# Antibody Fv swaps against a Cetobacterium DUF1653 protein

The surface covered by the starting antibody Fv joined three parts of its target, a DUF1653 domain-containing protein from Cetobacterium: a lysine-rich stretch near the N-terminus, a central strand and loop, and the C-terminal segment. Binding was never measured, and all structures and outcomes here were computed predictions.

Target sequence: MNKNLWKNNKNSKLYEVLNYNILNCTNEQDGQIMYLYRVFSEEVLDSEGNEKLFVRSEDEFKTKFTKYSL

Starting Fv: VH: QVQLQQSGAELVKPGASVKLSCKASGYTFTDYFMHWVKQRPGQGLEWIGEIAPGEGVTNYNQIFEGKATLTVDKSSTTAYLQLSSLTSEDSAVYYCARIDSPILTIAYWGQGTSVTVSS VL: DIVMTQSPSSLTVTAGEKVTMTCKSSQSLLVSRLKKNFLTWYQQIPGQPPKLLIYWASKRYSGVPDRFTGSGSGTDFTLTISSVQAEDLAVYYCQNVYDPPYTFGVGTKLELK

Predicted structure:
């Protein structure tokens, strides 16, 4: 079963979490667990042609996304 | 074996509300989104919405917002569809359905519940 | 919303004939990362719930006879029944499973002469 797909609660689109264990090292957020994720259905590119990746804290991610069983 | 057992036929008056049930068995209820689908006589299928049973998070087709409300009772592994302010256009068969997660599509259907709205 | 257009609305054929029906979507249903089209075909025999036939546009679900073939990509999809049997009399629906709302086509009704 693929545990890496989550549905965004607002837009209902699927996202893929690439890494569940990224640490925030910014002073006031030091040690906070971050999720690295991307749009699942397509490649979304930034202004330099690289795949657009997103980072959000574990707590906020779980509030805004619902795990999607695959 | 996955089973979705729906409640019996409803005969209701215009302006009333009705709450339809879908009892799930044969799998872990909170692991899979539940979908609801409407089928009017002589017409095709319309997707109403989906609910994540663990979190209670819903996603509705906008044409059913204000009409349909999806809920669950985890302890009884039962999903519910409530229809409000009934009109003759709500007369239909209503299906609950579950996805097959590896293929990301609906594979398991309840037997359907007929709702007839008449004065 | 993704609009699903099915044609023809009905077919009347003789048992053993090959039939083809189409489904067109208003947007591509191809999930490029997976190289899969999120298009599903269902069969609905009168008085029964829909039954899953084809997923990812071309893959038969378990227990579906091999006379049913799904094909197409992007926006144009086809369901073919190579030799129609009496038990194939039904309405056939396609469904967008790419993005919500997960819309259906209006169906193609298959009848025997």
């Amino acid at each position: 079963m693929n545990k890496n797909l989550w549905k965004n609660n607002k837009n209902s689109k699927l996202y893929e979490v690439l890494n569940y264990n990224i640490l925030n090292c910014t002073n006031e957020q030091d040690g906070q667990i971050m999720y690295l994720y991307r749009v699942f259905s397509e490649e979304v590119l930034d202004s330099e042609g690289n795949e657009k990746l997103f980072v959000r804290s574990e707590d906020e991610f779980k509030t805004k996304f619902t795990k999607y069983s695959l | 074996q996955v089973q979705l057992q729906q409640s019996g036929a409803e005969l209701v008056k215009p302006g009333a509300s009705v709450k339809l049930s879908c009892k799930a068995s044969g799998y872990t209820f909170t692991d899979y989104f539940m979908h609801w689908v409407k089928q009017r006589p002589g017409q095709g299928l319309e997707w109403i919405g989906e609910i994540a049973p663990g979190e209670g998070v819903t996603n509705y087709n906008q044409i059913f917002e204000g009409k349909a409300t999806l809920t669950v009772d985890k302890s009884s592994t039962t999903a519910y569809l409530q229809l409000s302010s009934l009109t003759s256009e709500d007369s239909a068969v209503y299906y609950c359905a579950r996805i097959d997660s590896p293929i990301l599509t609906i594979a398991y259907w309840g037997q359907g519940t007929s709702v007839t709205v008449s004065s | 919303d993704i609009v699903m257009t099915q044609s023809p609305s009905s077919l009347t054929v003789t048992a053993g004939e090959k039939v083809t029906m189409t489904c067109k979507s208003s947007q591509s249903l191809l999930v490029s990362r997976l190289k899969k089209n999120f298009l599903t075909w269902y069969q609905q025999i009168p008085g029964q719930p829909p039954k899953l036939l084809i997923y990812w546009a071309s893959k038969r679900y378990s227990g579906v006879p091999d006379r049913f073939t799904g094909s197409g990509s992007g926006t144009d999809f086809t369901l073919t029944i190579s030799s129609v049997q009496a038990e194939d009399l039904a309405v056939y629906y396609c469904q967008n499973v790419y993005d919500p709302p997960y819309t259906f086509g209006v169906g193609t009704k298959l009848e025997l002469k």

Numbering runs sequentially along each chain rather than by an antibody scheme. Binder residues are marked VH or VL, and unmarked residues belong to the target.

## 1. VH F33I and VL L34P

VH Phe33, in CDR-H1, packed against Lys7, Thr66 and Tyr68, while VL Leu34, in CDR-L1, rested on Phe40. Swapping them for isoleucine and proline left the predicted hold looser than that of the starting design, which stayed the current lead. The variant could not be placed with confidence. Losing a flat ring, constraining the VL loop, or both may have spoiled the fit.

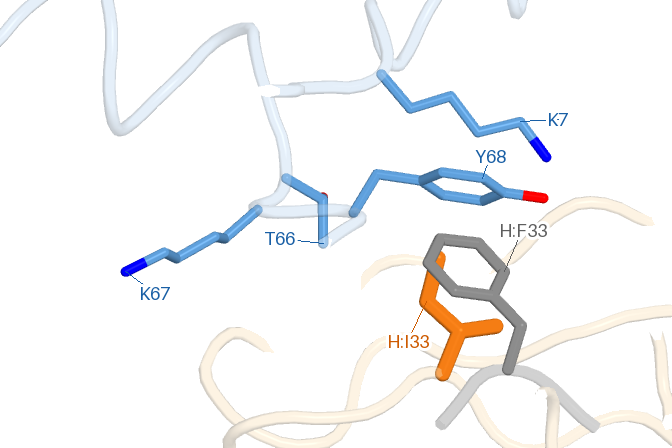
VH F33I beside target Lys7, Thr66 and Tyr68, with the old side chain gray, the new one orange and target residues blue. The close-ups each come from a single predicted structure, whose polar contacts are dashed; the text follows the consensus of the predictions, so the two can differ.

## 2. VH F33L and VL S32I

This step replaced VH Phe33 with leucine and VL Ser32, which only grazed Ser41 and Glu43, with isoleucine. The predicted outcome was a steep decline in binding, with no reliable pose. Leucine may have been a poor stand-in for the ring, though the added hydrophobic bulk in VL could also have mattered.

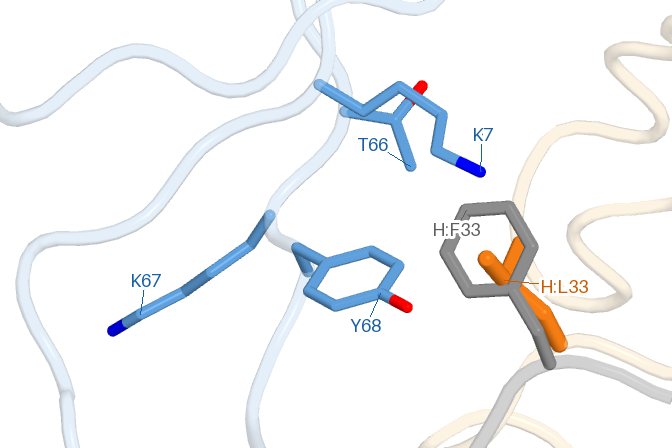
VH F33L beside target Lys7, Thr66 and Tyr68.

## 3. VH F33S, VH E50M and VL Y102F

All three original residues met Lys7: VH Phe33 by packing, VH Glu50 through a salt bridge and VL Tyr102 through a hydrogen bond. Carrying these swaps, the binder was predicted to be severely impaired relative to the current lead. Its position was uncertain, plausibly because the lysine lost a ring, a counter-charge and a hydroxyl at once.

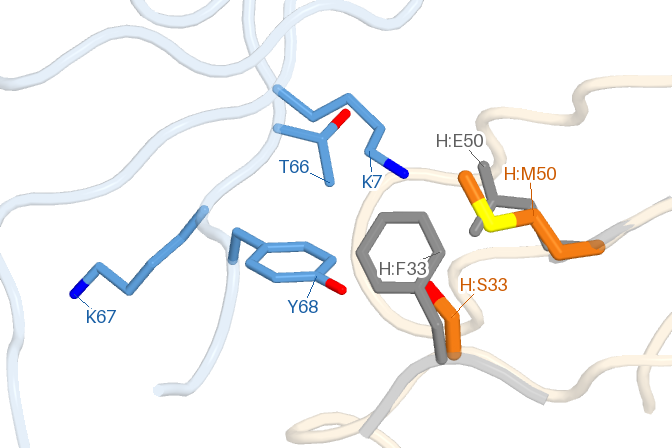
VH F33S and E50M, overlaid on the earlier pose, near target Lys7, Thr66 and Tyr68.

## 4. VH Y32H, VH S101L and VL D99P

VH Tyr32 brushed Met1, VH Ser101 brushed Ser69 and Leu70, and VL Asp99 formed a salt bridge with Lys13. With the three swaps introduced, predicted affinity rose, and this variant became the current lead.

VH Leu101 packed on Tyr68, Ser69 and Leu70, whereas VH His32 only grazed Thr66 and VL Pro99 had no lasting contact. Elsewhere, VH Asn59 gained a hydrogen bond to the Asn9 backbone, VH Leu104 reached Ser69, and VL Trp56 reached Met1. Better coverage of the C-terminal tail may have outweighed the lost salt bridge, although no swap was tested alone.

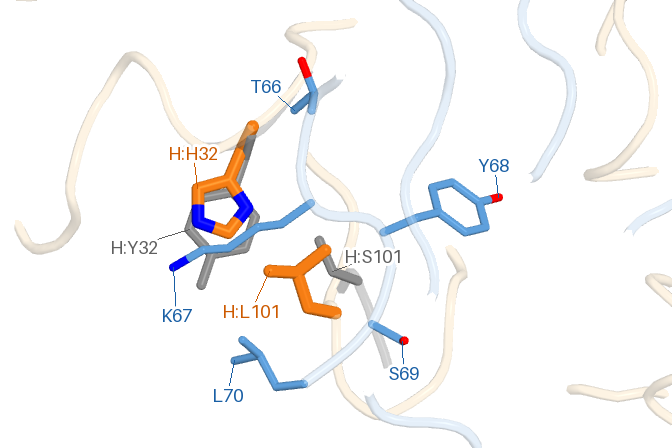
VH S101L and Y32H, with the old binder overlaid on the new pose, near target Thr66, Tyr68, Ser69 and Leu70.

## 5. VH L101M and VL F38I

VH Leu101 lay along the tail, and VL Phe38 lightly touched Leu14 and Tyr68. The doubly swapped variant looked, in prediction, neither better nor worse than the current lead and was not kept. VH Met101 packed on Lys7 and Thr66 instead, VL Ile38 made no steady contact, and VH Leu104 lost Ser69. The flexible methionine may have traded one packing site for a comparable one.

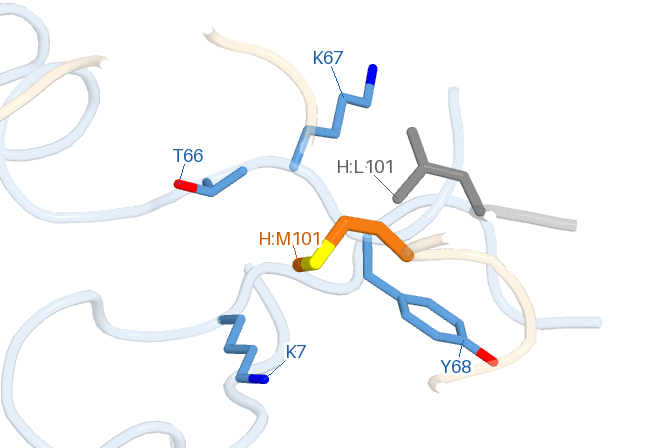
VH L101M, with the old binder overlaid on the new pose, near target Lys7, Thr66 and Tyr68.

## 6. VH D31T and VH I99V

In the current lead, VH Asp31 formed a salt bridge with Lys67 and VH Ile99 packed on Tyr68. Threonine and valine left the predicted hold about as it was, and the lead was unchanged. VH Thr31 skimmed Thr66 and Lys67, VH Val99 had no stable contact, and VL Tyr98 lost a hydrogen bond to the Leu14 backbone. These interactions apparently contributed little on balance.

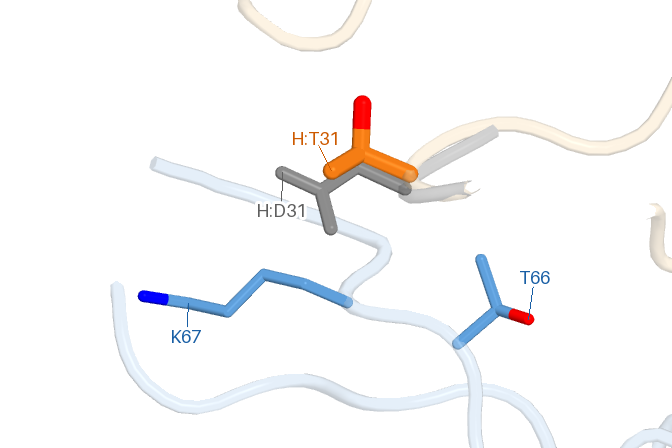
VH D31T beside target Thr66 and Lys67.

## 7. VH E50R and VH L104Y

VH Glu50 paired with Lys7 and hydrogen-bonded to Ser12, while VH Leu104 packed on Met1, Tyr68 and Ser69. Changing them to arginine and tyrosine brought a large predicted decline from the current lead. No dependable pose emerged. Removing the lysine's acidic partner was a likely cause, as in step 3, and here a positive charge took its place. The tyrosine may also have crowded the tail.

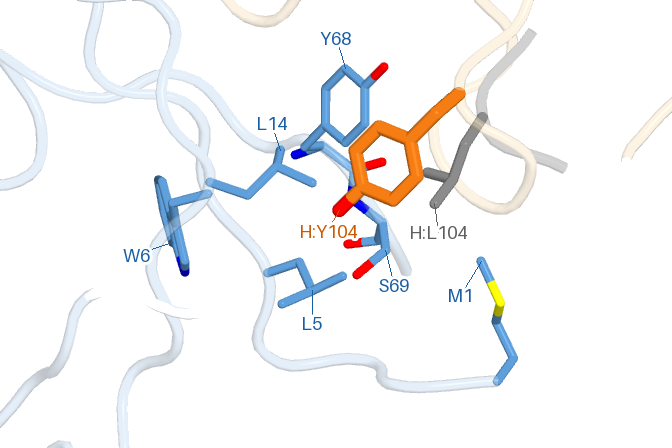
VH L104Y, overlaid on the earlier pose, near target Met1, Tyr68 and Ser69.

## 8. VH F33Y and VL R33I

VH Phe33 now packed on Lys7, Asn9 and Thr66. VL Arg33 lay against Phe40 and the like-charged Arg38, hydrogen-bonded to the Phe40 backbone and formed a salt bridge with Glu51. With both swaps, modelled binding was badly impaired against the current lead, and the pose was unresolved. Isoleucine could supply neither of the arginine's polar links, so the result could not be pinned on the tyrosine's extra hydroxyl.

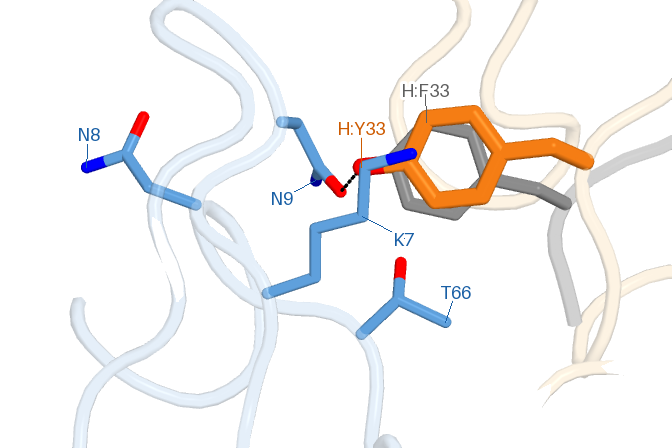
VH F33Y beside target Lys7, Asn9 and Thr66.

## 9. VL R33V and VL Y102G

Valine replaced VL Arg33, with its links to Phe40 and Glu51, and glycine replaced VL Tyr102, which hydrogen-bonded to Lys7. Predicted affinity fell far below that of the current lead, and no trustworthy placement was found. The swaps probably weakened the attachment in two separate regions, though their shares were unknown.

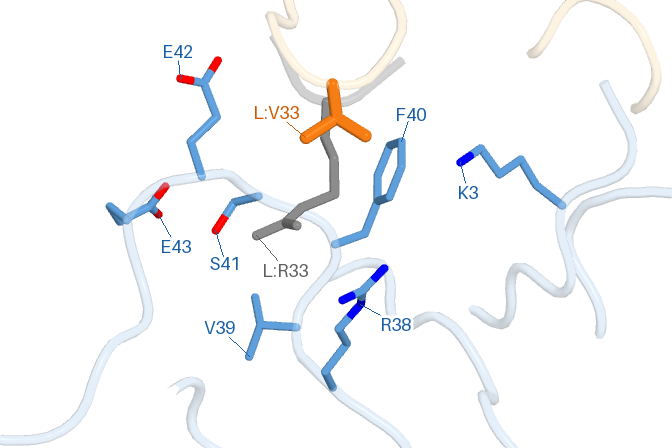
VL R33V beside target Arg38, Val39, Phe40 and Ser41.

## 10. VH F33A and VL L34T

VH Phe33 sat against Lys7, Asn9 and Thr66, and VL Leu34 against Leu5 and Phe40. The alanine and threonine variant was predicted to be a worse binder than the current lead. Its pose was unreliable. Both side chains shrank, which presumably left less surface for packing.

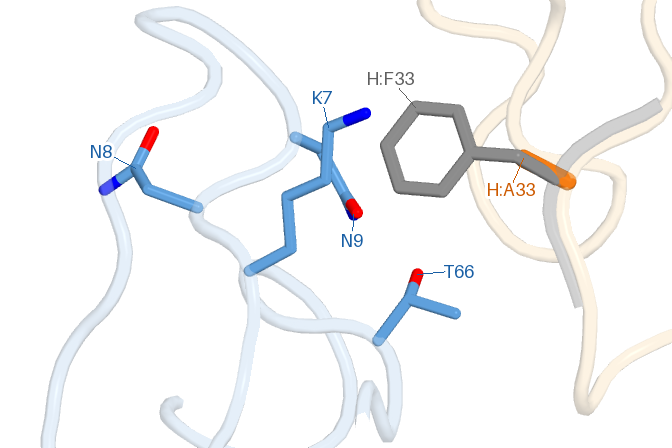
VH F33A, overlaid on the earlier pose, near target Lys7, Asn9 and Thr66.

## 11. VH A52S and VH V57L

VH Ala52 and VH Val57, both in CDR-H2, packed on Asn9. Serine and leucine left the expected hold looser than that of the current lead, without a well-defined pose. Each swap added bulk, so space around Asn9 may have been limited, but no contacts were available to confirm it.

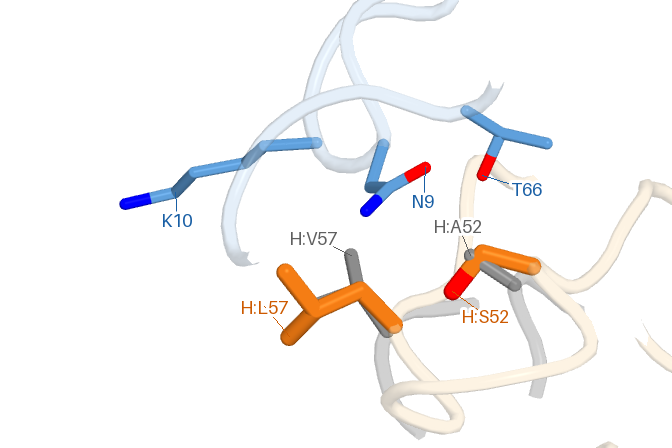
VH V57L and A52S near target Asn9, Lys10 and Thr66.

## 12. VH D31E and VH F33L

This step lengthened VH Asp31, the partner of Lys67, and exchanged the VH Phe33 ring beside Lys7 for leucine. The computed outcome was a sharp decline from the current lead, again with an uncertain pose. The ring's loss was the likelier cause, since step 6 had tolerated removing the VH Asp31 charge entirely and step 2 had also fared badly with this leucine.

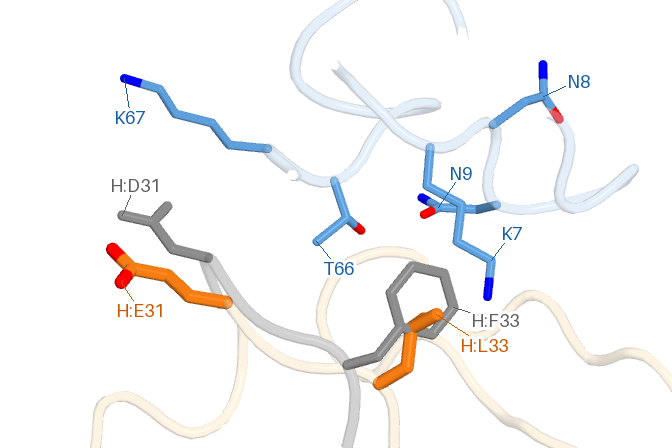
VH F33L and D31E near target Lys7, Asn9, Thr66 and Lys67.

## 13. VH P102R and VL P100E

VH Pro102 made only glancing contact with Met1, and VL Pro100, in CDR-L3, packed on Ser12. Carrying arginine and glutamate there, the binder was greatly improved in predicted binding and became the current lead.

VL Glu100 still packed on Ser12, but added a hydrogen bond to it and a salt bridge with Lys7. VH Arg102 packed on Leu70. Meanwhile, VH Ile99 eased off Tyr68, VH Leu104 left Ser69, and VL Tyr98 lost its bond to the Leu14 backbone. A second carboxylate at Lys7 was an attractive explanation, but the credit belonged to the pair.

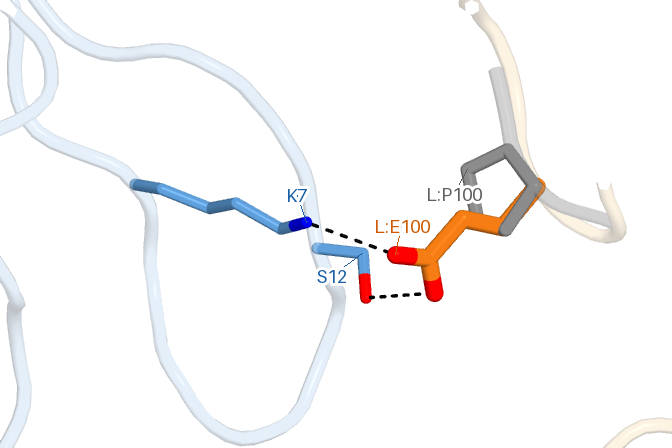
VL P100E beside target Lys7 and Ser12.

## 14. VH I99E and VH L104P

VH Ile99 now just reached Tyr68, while VH Leu104 packed on Met1 and Tyr68. With glutamate and proline introduced, predicted affinity dropped steeply from the current lead.

VH Glu99 formed a salt bridge with Lys7 and a hydrogen bond to Tyr68, but VL Glu100 lost its own bridge to Lys7. VH Pro104 kept only Tyr68. VL Trp56 also lost Met1, and VL Tyr98 shifted from Leu14 to Lys13. New packing by VH Glu55 on Lys64 and VL Val31 on Ser41 did not compensate. The added acid may have competed for an already satisfied lysine, and proline may have distorted CDR-H3.

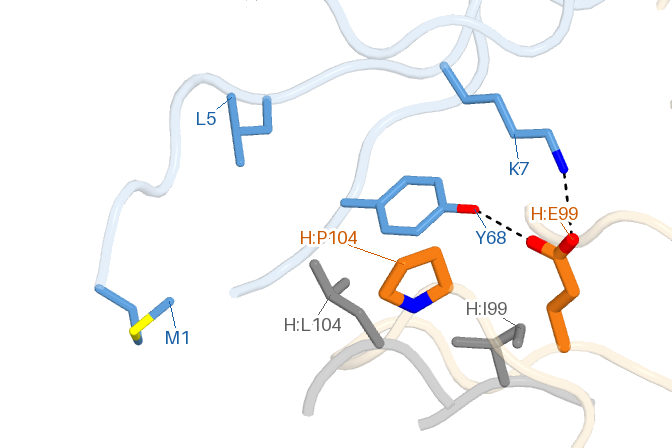
VH L104P and I99E near target Met1, Lys7 and Tyr68.

## 15. VH V57T and VH I99V

VH Val57 packed on Asn9 and Lys10, and VH Ile99 grazed Tyr68. The threonine and valine variant was predicted to bind better and took over as the current lead.

VH Thr57 kept the same partners, and VH Val99 packed on Tyr68. Threonine, about the size of valine, may have suited this polar loop, though it showed no new hydrogen bond. VH I99V had been part of a neutral pair in step 6, so either the threonine or the altered background could have made the difference.

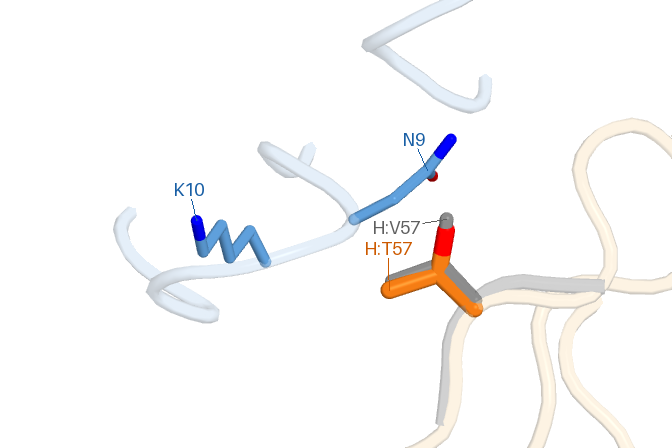
VH V57T beside target Asn9 and Lys10.

## 16. VH G54R and VL V31M

VH Gly54 had no persistent contact, and VL Val31 touched Ser41 only lightly. Arginine and methionine left the predicted hold looser than that of the current lead.

VH Arg54 hydrogen-bonded to the Lys62 backbone and VL Met31 packed on Leu14, Phe40 and Ser41. However, VL Arg33 no longer packed on Arg38, nor VL Glu100 on Ser12. The larger side chains may have nudged the binder off its established contacts.

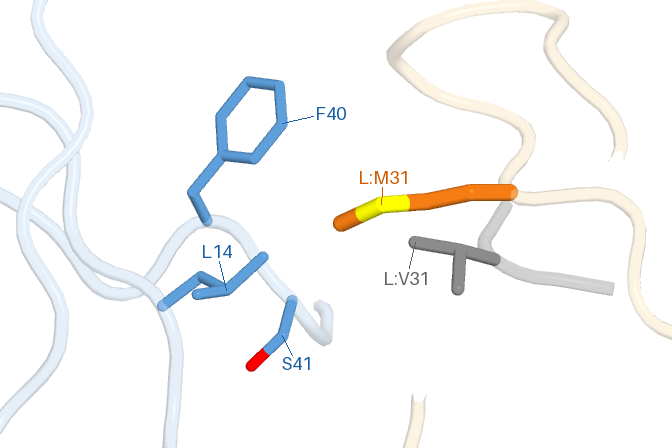
VL V31M beside target Leu14, Phe40 and Ser41.

## 17. VL Y98F and VL Y102S

VL Tyr98 packed on Lys13, Leu14 and Ser41 and hydrogen-bonded to Ser41, while VL Tyr102 by now only brushed Lys7 and Tyr68. The predicted outcome of these swaps was a decline from the current lead. VL Phe98 retained only Leu14, and VL Ser102 made no regular contact. The lost hydroxyl may have held the ring near Ser41, though shrinking the second tyrosine could also have contributed.

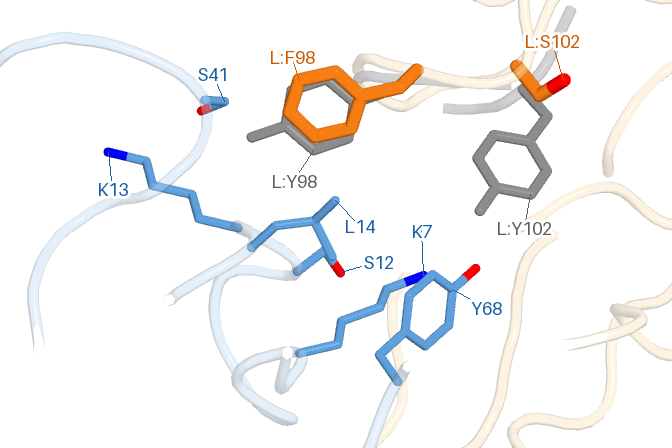
VL Y98F and Y102S near target Lys7, Lys13, Leu14, Ser41 and Tyr68.

## What the predictions favored

The best design came from step 15. It carried VH Y32H, V57T, I99V, S101L and P102R with VL D99P and P100E, had a confidently modelled interface, and was predicted to bind far better than the start.

Final Fv: VH: QVQLQQSGAELVKPGASVKLSCKASGYTFTDHFMHWVKQRPGQGLEWIGEIAPGEGTTNYNQIFEGKATLTVDKSSTTAYLQLSSLTSEDSAVYYCARVDLRILTIAYWGQGTSVTVSS VL: DIVMTQSPSSLTVTAGEKVTMTCKSSQSLLVSRLKKNFLTWYQQIPGQPPKLLIYWASKRYSGVPDRFTGSGSGTDFTLTISSVQAEDLAVYYCQNVYPEPYTFGVGTKLELK

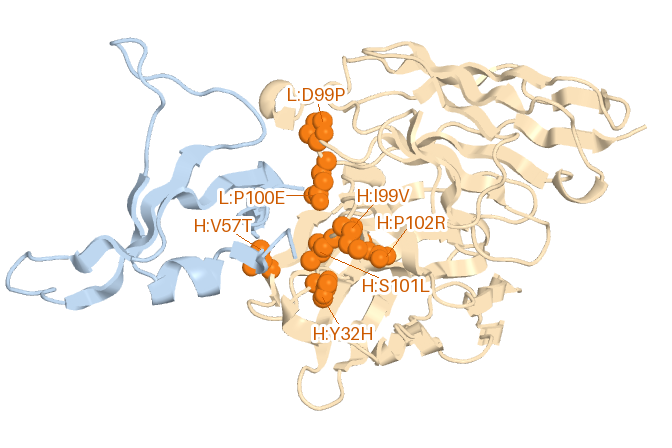
The final complex, with the target pale blue, the binder pale orange and side chains that differ from the start as orange spheres.

The predictions favored building around Lys7 and Ser12, with glutamates at VH 50 and VL 100 and phenylalanine at VH 33. Every variant lacking that phenylalanine fared worse, although each carried other swaps. Compact VH Ala52 and Thr57 suited the Asn9 loop, with hydrogen bonds from VH Glu55 and Asn59. The tail was covered by aliphatic side chains at VH 99, 101 and 104, with VH Arg102 on Leu70. On the central loop, the favored design kept VL Arg33 for Glu51 and the Phe40 backbone, VL Leu34 against Phe40, and VL Tyr98 bonded to Ser41.

The salt bridges to Lys13 and Lys67 appeared dispensable. Disfavored combinations included those that removed the VH Glu50 or VL Arg33 charge, crowded a third acid onto Lys7, replaced VH Leu104, shed VL Tyr102 or added bulk to CDR-H2.